Side-chain swaps in a minibinder against Trp repressor binding protein

The binder covered a surface of Trp repressor binding protein, from Bacillales, made up of a β-strand and the helices around it. The 68-residue starting design laid a strand of its own along the target's, with helices and loops reaching to either side. Every structure and outcome here came from computation, and none from a lab measurement.

Target sequence: MQGGLWATGKTVNKVVSAMSSASNSHGGQEATILNLYTAMMHWGGAIIVPPGYSDDSIFAAGGNPYGTSVTQSQEDGSMVEDVQASVKHQAKRLVEIASKIHG

Starting binder: QLYRRPPPGRRSRPGGRTAAIAPDVGPEPVTPEELEALPDADEVVVMRARSVDELTDLALEAFRSAAQ

Predicted structure:
């Protein structure tokens, strides 16, 4: 078994993004997202699509341009930020980009 | 379609669980090699969807599941 994911060609143009949650408002969500992107860069041609500051919903959810980041209780799963619109916007970007590339 | 990779070992942070969500939009399914290549986090959930509404619902559900 030789070669890695990049050698298979199966990750070329796969459209990917990342989101994260943690129990603290500065719980490493941003670092987790960047680490995921770094791993995806080694997949050999994956297309990483962060939300950036592409819509007002990103600011309303706390302003992480790398991906939707959530402060979420471990006890009941409640979320501090209202992230529904940010999740939807990030998902919309992914589906639209994938549609343009893959038809 | 949700793909989960359990965290390596036991939950280890007093600061809580971190769920890493890596949406997968495309015709090909997530492979075991792709899952294993992702960095360590408390929990990694990978989703595959073809519509905005489906992907939105899956991502929100993944956050709810990760809080368990």
């Amino acid at each position: 078994m030789q070669g890695g994911l990049w050698a298979t060609g199966k990750t070329v143009n796969k459209v990917v993004s990342a989101m994260s949650s943690a129990s603290n408002s500065h719980g490493g969500q941003e670092a987790t997202i960047l680490n995921l992107y770094t791993a995806m860069m080694h997949w050999g041609g994956a297309i990483i699509v962060p939300p950036g500051y592409s819509d007002d919903s990103i600011f309303a959810a706390g302003g992480n341009p790398y991906g939707t980041s959530v402060t979420q209780s471990q006890e009941d799963g409640s979320m501090v930020e209202d992230v529904q619109a940010s999740v939807k916007h990030q998902a919309k970007r992914l589906v639209e980009i994938a549609s343009k590339i893959h038809g | 379609q949700l793909y989960r990779r359990p965290p390596p070992g036991r939950r280890s942070r007093p600061g809580g669980r971190t769920a890493a969500i890596a949406p997968d939009v495309g015709p090909e399914p997530v492979t075991p090699e792709e899952l294993e290549a992702l960095p360590d986090a408390d929990e990694v959930v990978v989703m595959r969807a073809r519509s905005v509404d489906e992907l939105t619902d899956l991502a929100l559900e993944a956050f709810r599941s990760a809080a368990q």

Each step swapped one or two binder residues in the running best and was compared with it.

Step 1. It was Pro29→Ser that came first, and predicted binding held. This loop proline only grazed the target's Lys14, whereas serine hydrogen-bonded to it through the backbone. An exposed bond competes with water, which may be why it added little. The swap was dropped.

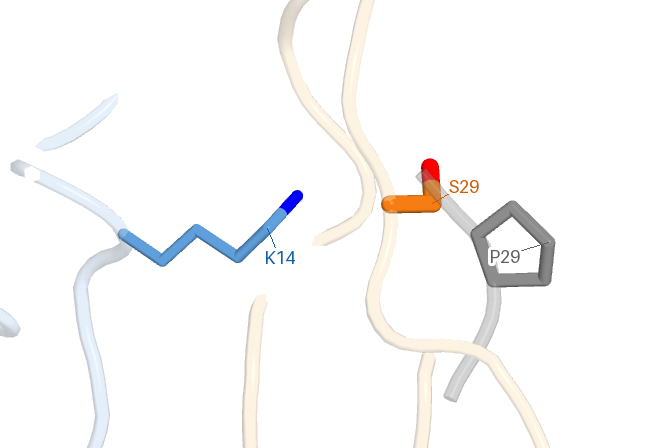
Pro29→Ser beside target Lys14, with the old side chain gray, the new one orange and target residues blue. Throughout, dashed lines are the polar contacts of just the one model drawn; the discussion ignores those that don't recur across predictions.

Step 2. My read on Phe63→Lys was a probable loss in predicted affinity. From the binder's second helix, the ring had rested against target Met19, Ser20, Ser21 and Val70. With lysine, the binder could not be placed reliably, suggesting that a flexible, charged chain was a poor substitute on this partly nonpolar patch. Phe63 stayed.

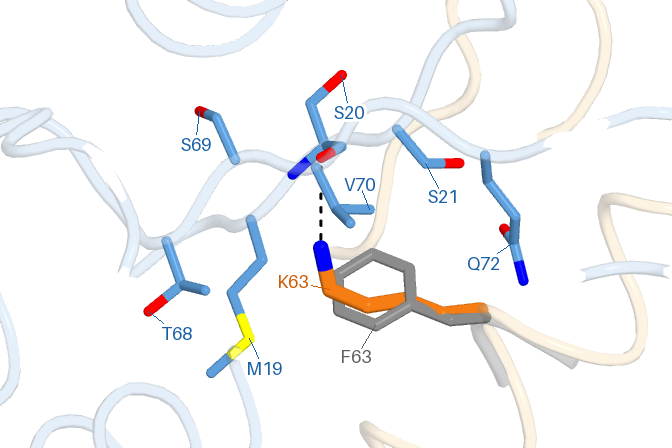
Phe63→Lys with target Met19, Ser20, Ser21, Val70 and Gln72.

Step 3. Consider Pro39→Asp with Thr56→Val, which worsened modelled binding. The loop proline had touched target Asn35 and Leu36, and the helical threonine Val87 and Lys88. No dependable pose remained. A charge beside the target's leucine may have been costly, but either swap could have been responsible, and both were discarded.

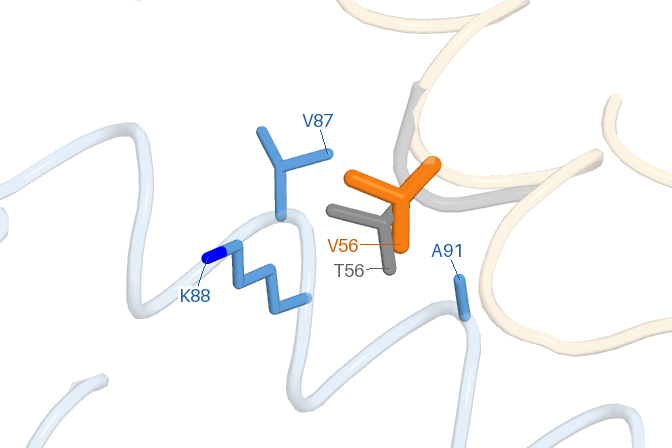
Thr56→Val with target Val87, Lys88 and Ala91.

Step 4. For Val25→Trp, the prediction was that binding held. This strand valine paired its backbone with target Val15 and nestled against Val95 and Ala98. Tryptophan lost the pairing and lay farther along the target's helix, on Ala98, Ser99 and His102. The trade seemed even, and valine was retained.

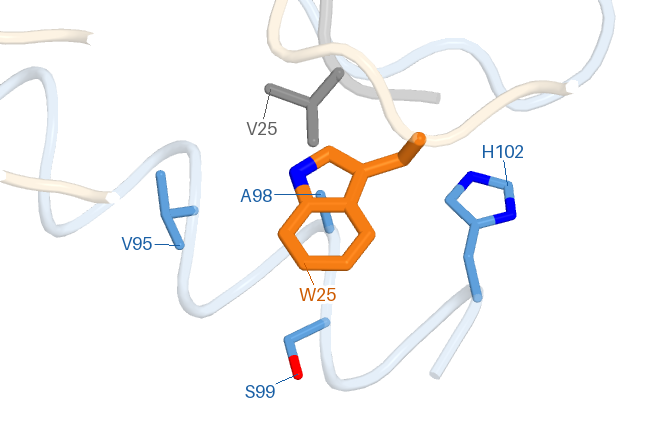
Val25→Trp, with the old binder laid onto the new pose, near target Val95, Ala98, Ser99 and His102.

Step 5. I read Pro23→Ser as probably making no real difference to computed affinity. Proline, in the binder's strand, touched target Leu94 but had no backbone NH to donate. Serine formed a backbone bond with target Val15 and gave up the Leu94 contact, perhaps cancelling the benefit. It was not kept.

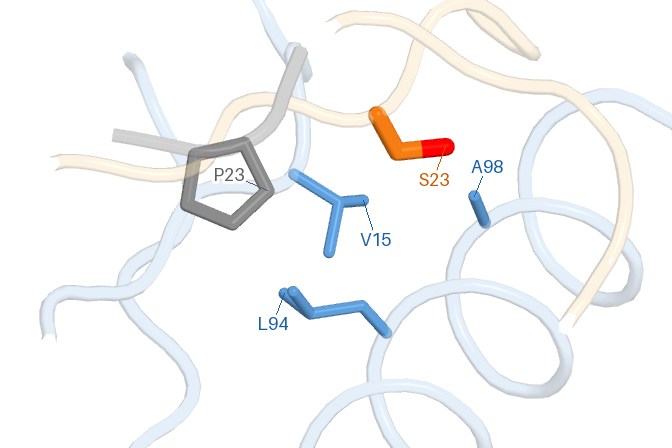
Pro23→Ser, with the old binder laid onto the new pose, near target Val15, Leu94 and Ala98.

Step 6. Take Pro23→Ile, which improved predicted binding. Isoleucine bonded backbone to backbone with target Ser17, and its side chain met Ser17, Met19 and Leu94. Since serine had also supplied a backbone bond, the advantage plausibly lay in combining strand pairing with a branched, nonpolar side chain. This became the running best.

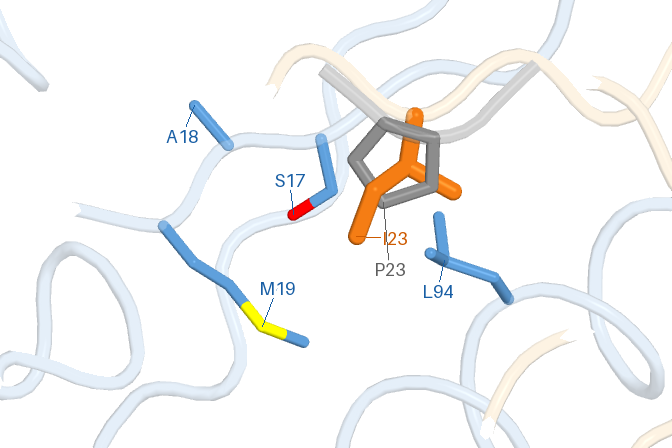
Pro23→Ile with target Ser17, Ala18, Met19 and Leu94.

Step 7. Next came Arg17→Gln with Glu28→Thr, and modelled binding held. Both sat in loops. Glutamine lost the backbone bond that Arg17 had made to target Ser23, while threonine preserved a bond to target Lys14 and added others to Lys14 and Lys10. These polar changes may have offset each other, and neither was adopted.

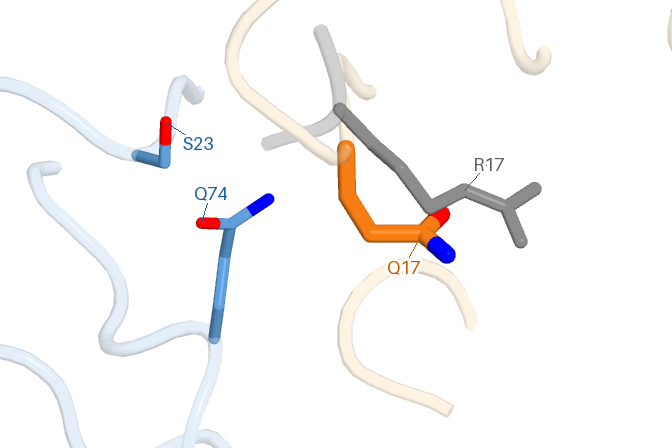
Arg17→Gln with target Ser23 and Gln74.

Step 8. My read on Ile21→Val with Ala67→Leu was little change in expected affinity. In the strand, valine lost isoleucine's backbone pairing and side-chain contact with target Met19. At the end of the second helix, leucine only brushed the target loop where alanine had met Gln72 and Gly77. Why these losses cost so little was unclear. The pair was set aside.

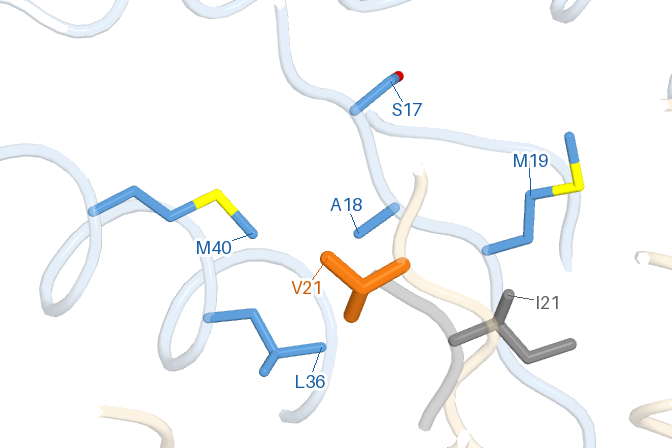
Ile21→Val with target Ser17, Ala18, Met19, Leu36 and Met40.

Step 9. Consider Ser12→Arg, which left predicted binding alone. Neither residue made lasting contact with the target from this loop, so the added charge apparently found no partner. Serine remained.

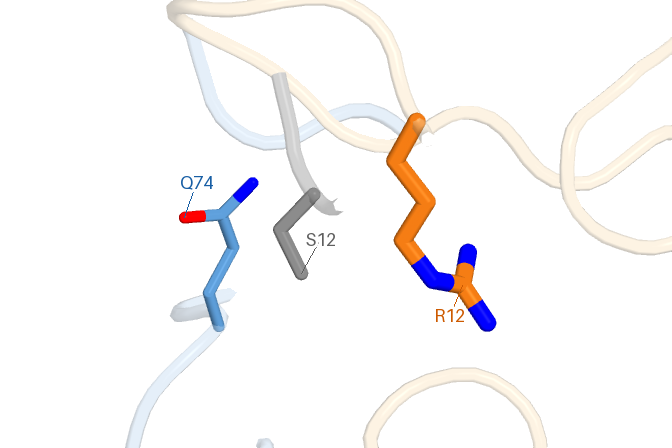
Ser12→Arg near target Gln74.

Step 10. With Ala19→Leu, computed binding improved. Both residues made the same backbone bonds from the strand to target Ser20 and Ser21, so local contacts did not explain the gain. Elsewhere, binder Asp24 met target Val16 and binder Val30 met target Trp43, though some other contacts lapsed. Leucine suits a strand better than alanine and may have steadied it. The swap joined the running best.

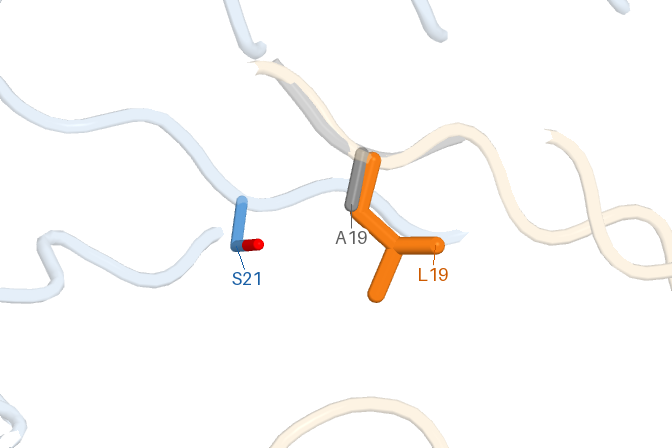
Ala19→Leu beside target Ser21.

Step 11. I read Ala22→Ile as probably neutral for predicted affinity. This strand alanine touched target Met40, and isoleucine reached Leu36 and Trp43 as well. The nonpolar patch evidently had room, but fuller contact brought no clear reward, so alanine stayed.

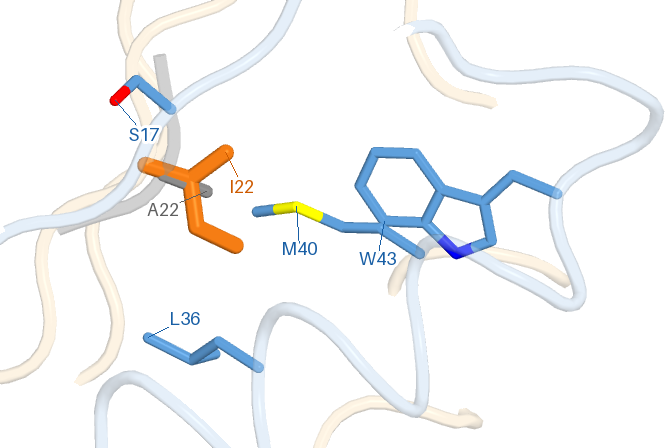
Ala22→Ile with target Ser17, Leu36, Met40 and Trp43.

Step 12. Take Ala22→Tyr with Leu38→Arg, which worsened modelled binding. Tyrosine spread over target Val16, Met40 and Trp43, while arginine lost the loop leucine's hold on Trp43. Binder Ala20 also came away from target Leu36. Crowding by the ring or loss of the leucine could each account for the result. Neither swap was kept.

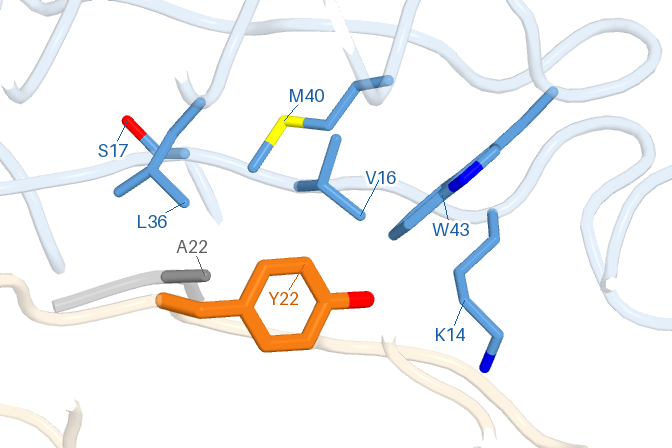
Ala22→Tyr with target Val16, Leu36, Met40 and Trp43.

Step 13. For Asp24→Trp, predicted binding held. The strand aspartate lay against target Lys14 and Val16, and tryptophan added Trp43. However, binder Val30 left Trp43, and binder Glu28 and Pro29 lost their bonds to Lys14. The large ring may simply have displaced its neighbours, and it was dropped.

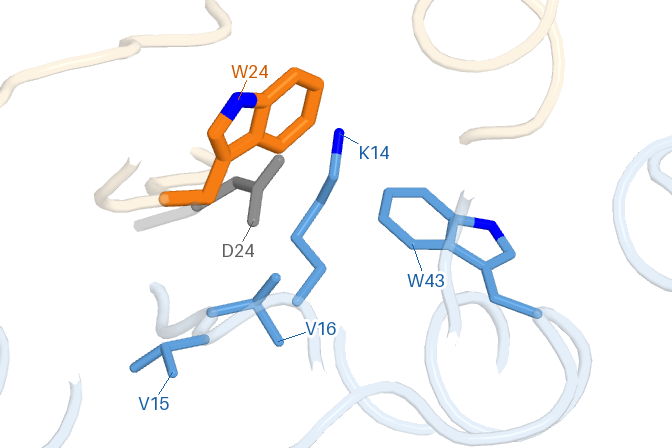
Asp24→Trp with target Lys14, Val15, Val16 and Trp43.

Step 14. My read on Ala20→Ser was a probable loss in computed affinity. Alanine's methyl group sat against target Leu36, which serine scarcely reached, and contacts farther along the binder's strand lapsed too. A hydroxyl probably fitted badly in this nonpolar spot, so Ala20 was retained.

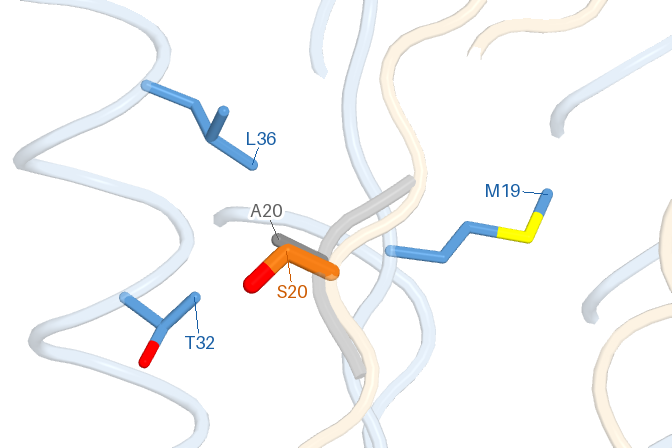
Ala20→Ser with target Met19, Thr32 and Leu36.

Step 15. Consider Asp24→Tyr with Ala37→Leu, which improved predicted binding. Tyrosine stayed against target Lys14 and Val16, where a ring can cover nonpolar carbons. In the binder's first helix, alanine had only skimmed target Ala39, whereas leucine reached His42. Neither swap was tried alone, so the credit could not be divided. Both entered the running best.

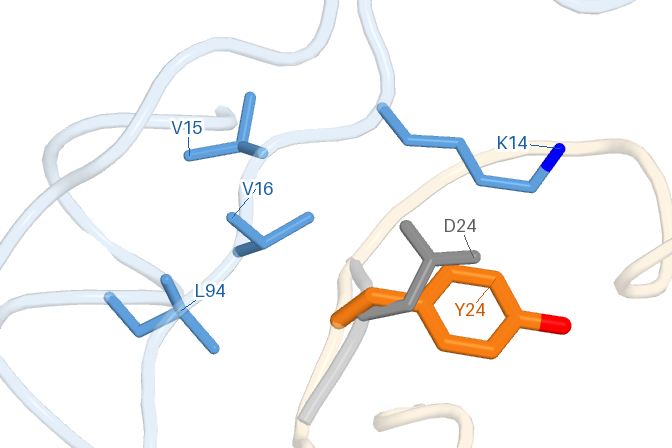
Asp24→Tyr with target Lys14, Val15, Val16 and Leu94.

Step 16. It was Pro7→Ser that followed, and modelled binding held. This loop position had no stable target contact before or after. Binder Arg17 newly touched target Gln74 without evident benefit, and the swap was not carried forward.

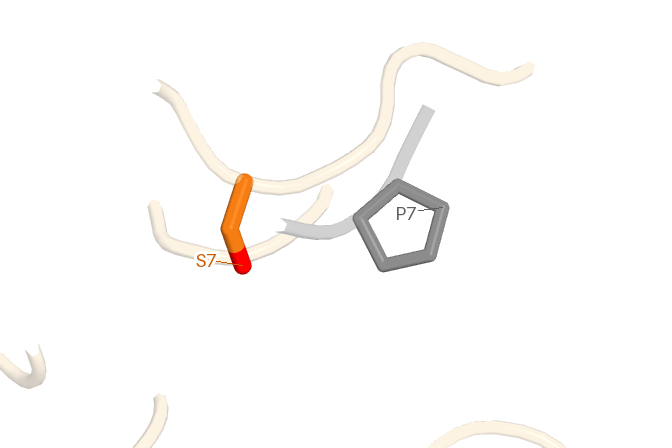
Pro7→Ser, with no target residue close enough to be drawn.

Step 17. I read Pro6→Arg with Met47→Ala as a probable gain in predicted affinity. Neither the loop position nor the strand position touched the target consistently, before or after. Elsewhere, binder Ser12 and Thr18 gained contacts with target Gln74 and Thr32, respectively. Any effect was presumably indirect and could not be assigned to either swap. Both were kept.

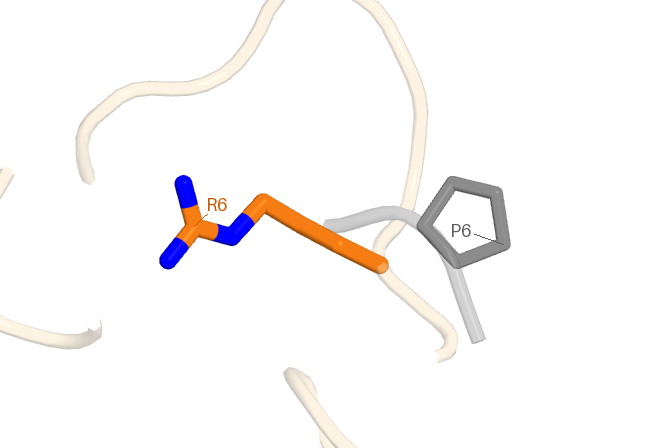
Pro6→Arg, with no target residue near enough to appear.

The best design overall carried Pro6→Arg, Ala19→Leu, Pro23→Ile, Asp24→Tyr, Ala37→Leu and Met47→Ala. It was predicted to bind far better than the starting design, with a confidently modelled interface.

Final binder: QLYRRRPPGRRSRPGGRTLAIAIYVGPEPVTPEELELLPDADEVVVARARSVDELTDLALEAFRSAAQ

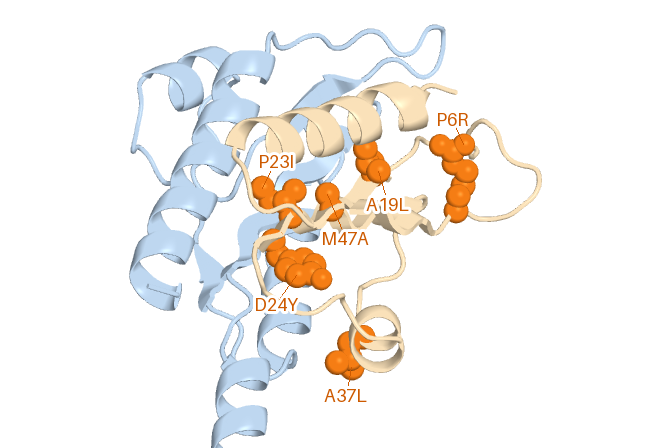
The whole final complex, with the target pale blue, the binder pale orange and the side chains that differ from the start as orange spheres.

For this target, the predictions favored a binder strand paired with target Val15, Ser17, Met19 and Ser21 through binder positions 25, 23, 21 and 19. Along it, they favored leucine at 19, alanine at 20 against target Leu36, and a branched, nonpolar residue at 23 against target Leu94. Tyrosine at 24 and leucine at 37 were favored as a pair.

In the models, the binder's second helix carried the other flank, with Val52 against target Ala91 and Val95, Leu60 against Val87, and the ring of Phe63 over Met19 and Val70. Binder Val30, Leu38 and Pro39 supplied nonpolar cover for target Trp43 and Leu36, while binder Glu34 formed a salt bridge with Lys14.

The predictions argued against lysine at 63 and serine at 20. Charges at 38 and 39 were also suspect, though each was tried only alongside another swap. Extra loop hydrogen bonds, or bulk alone at 22, 24 or 25, brought no expected gain. The favored design combined backbone pairing with nonpolar side chains sized to the surface beneath them.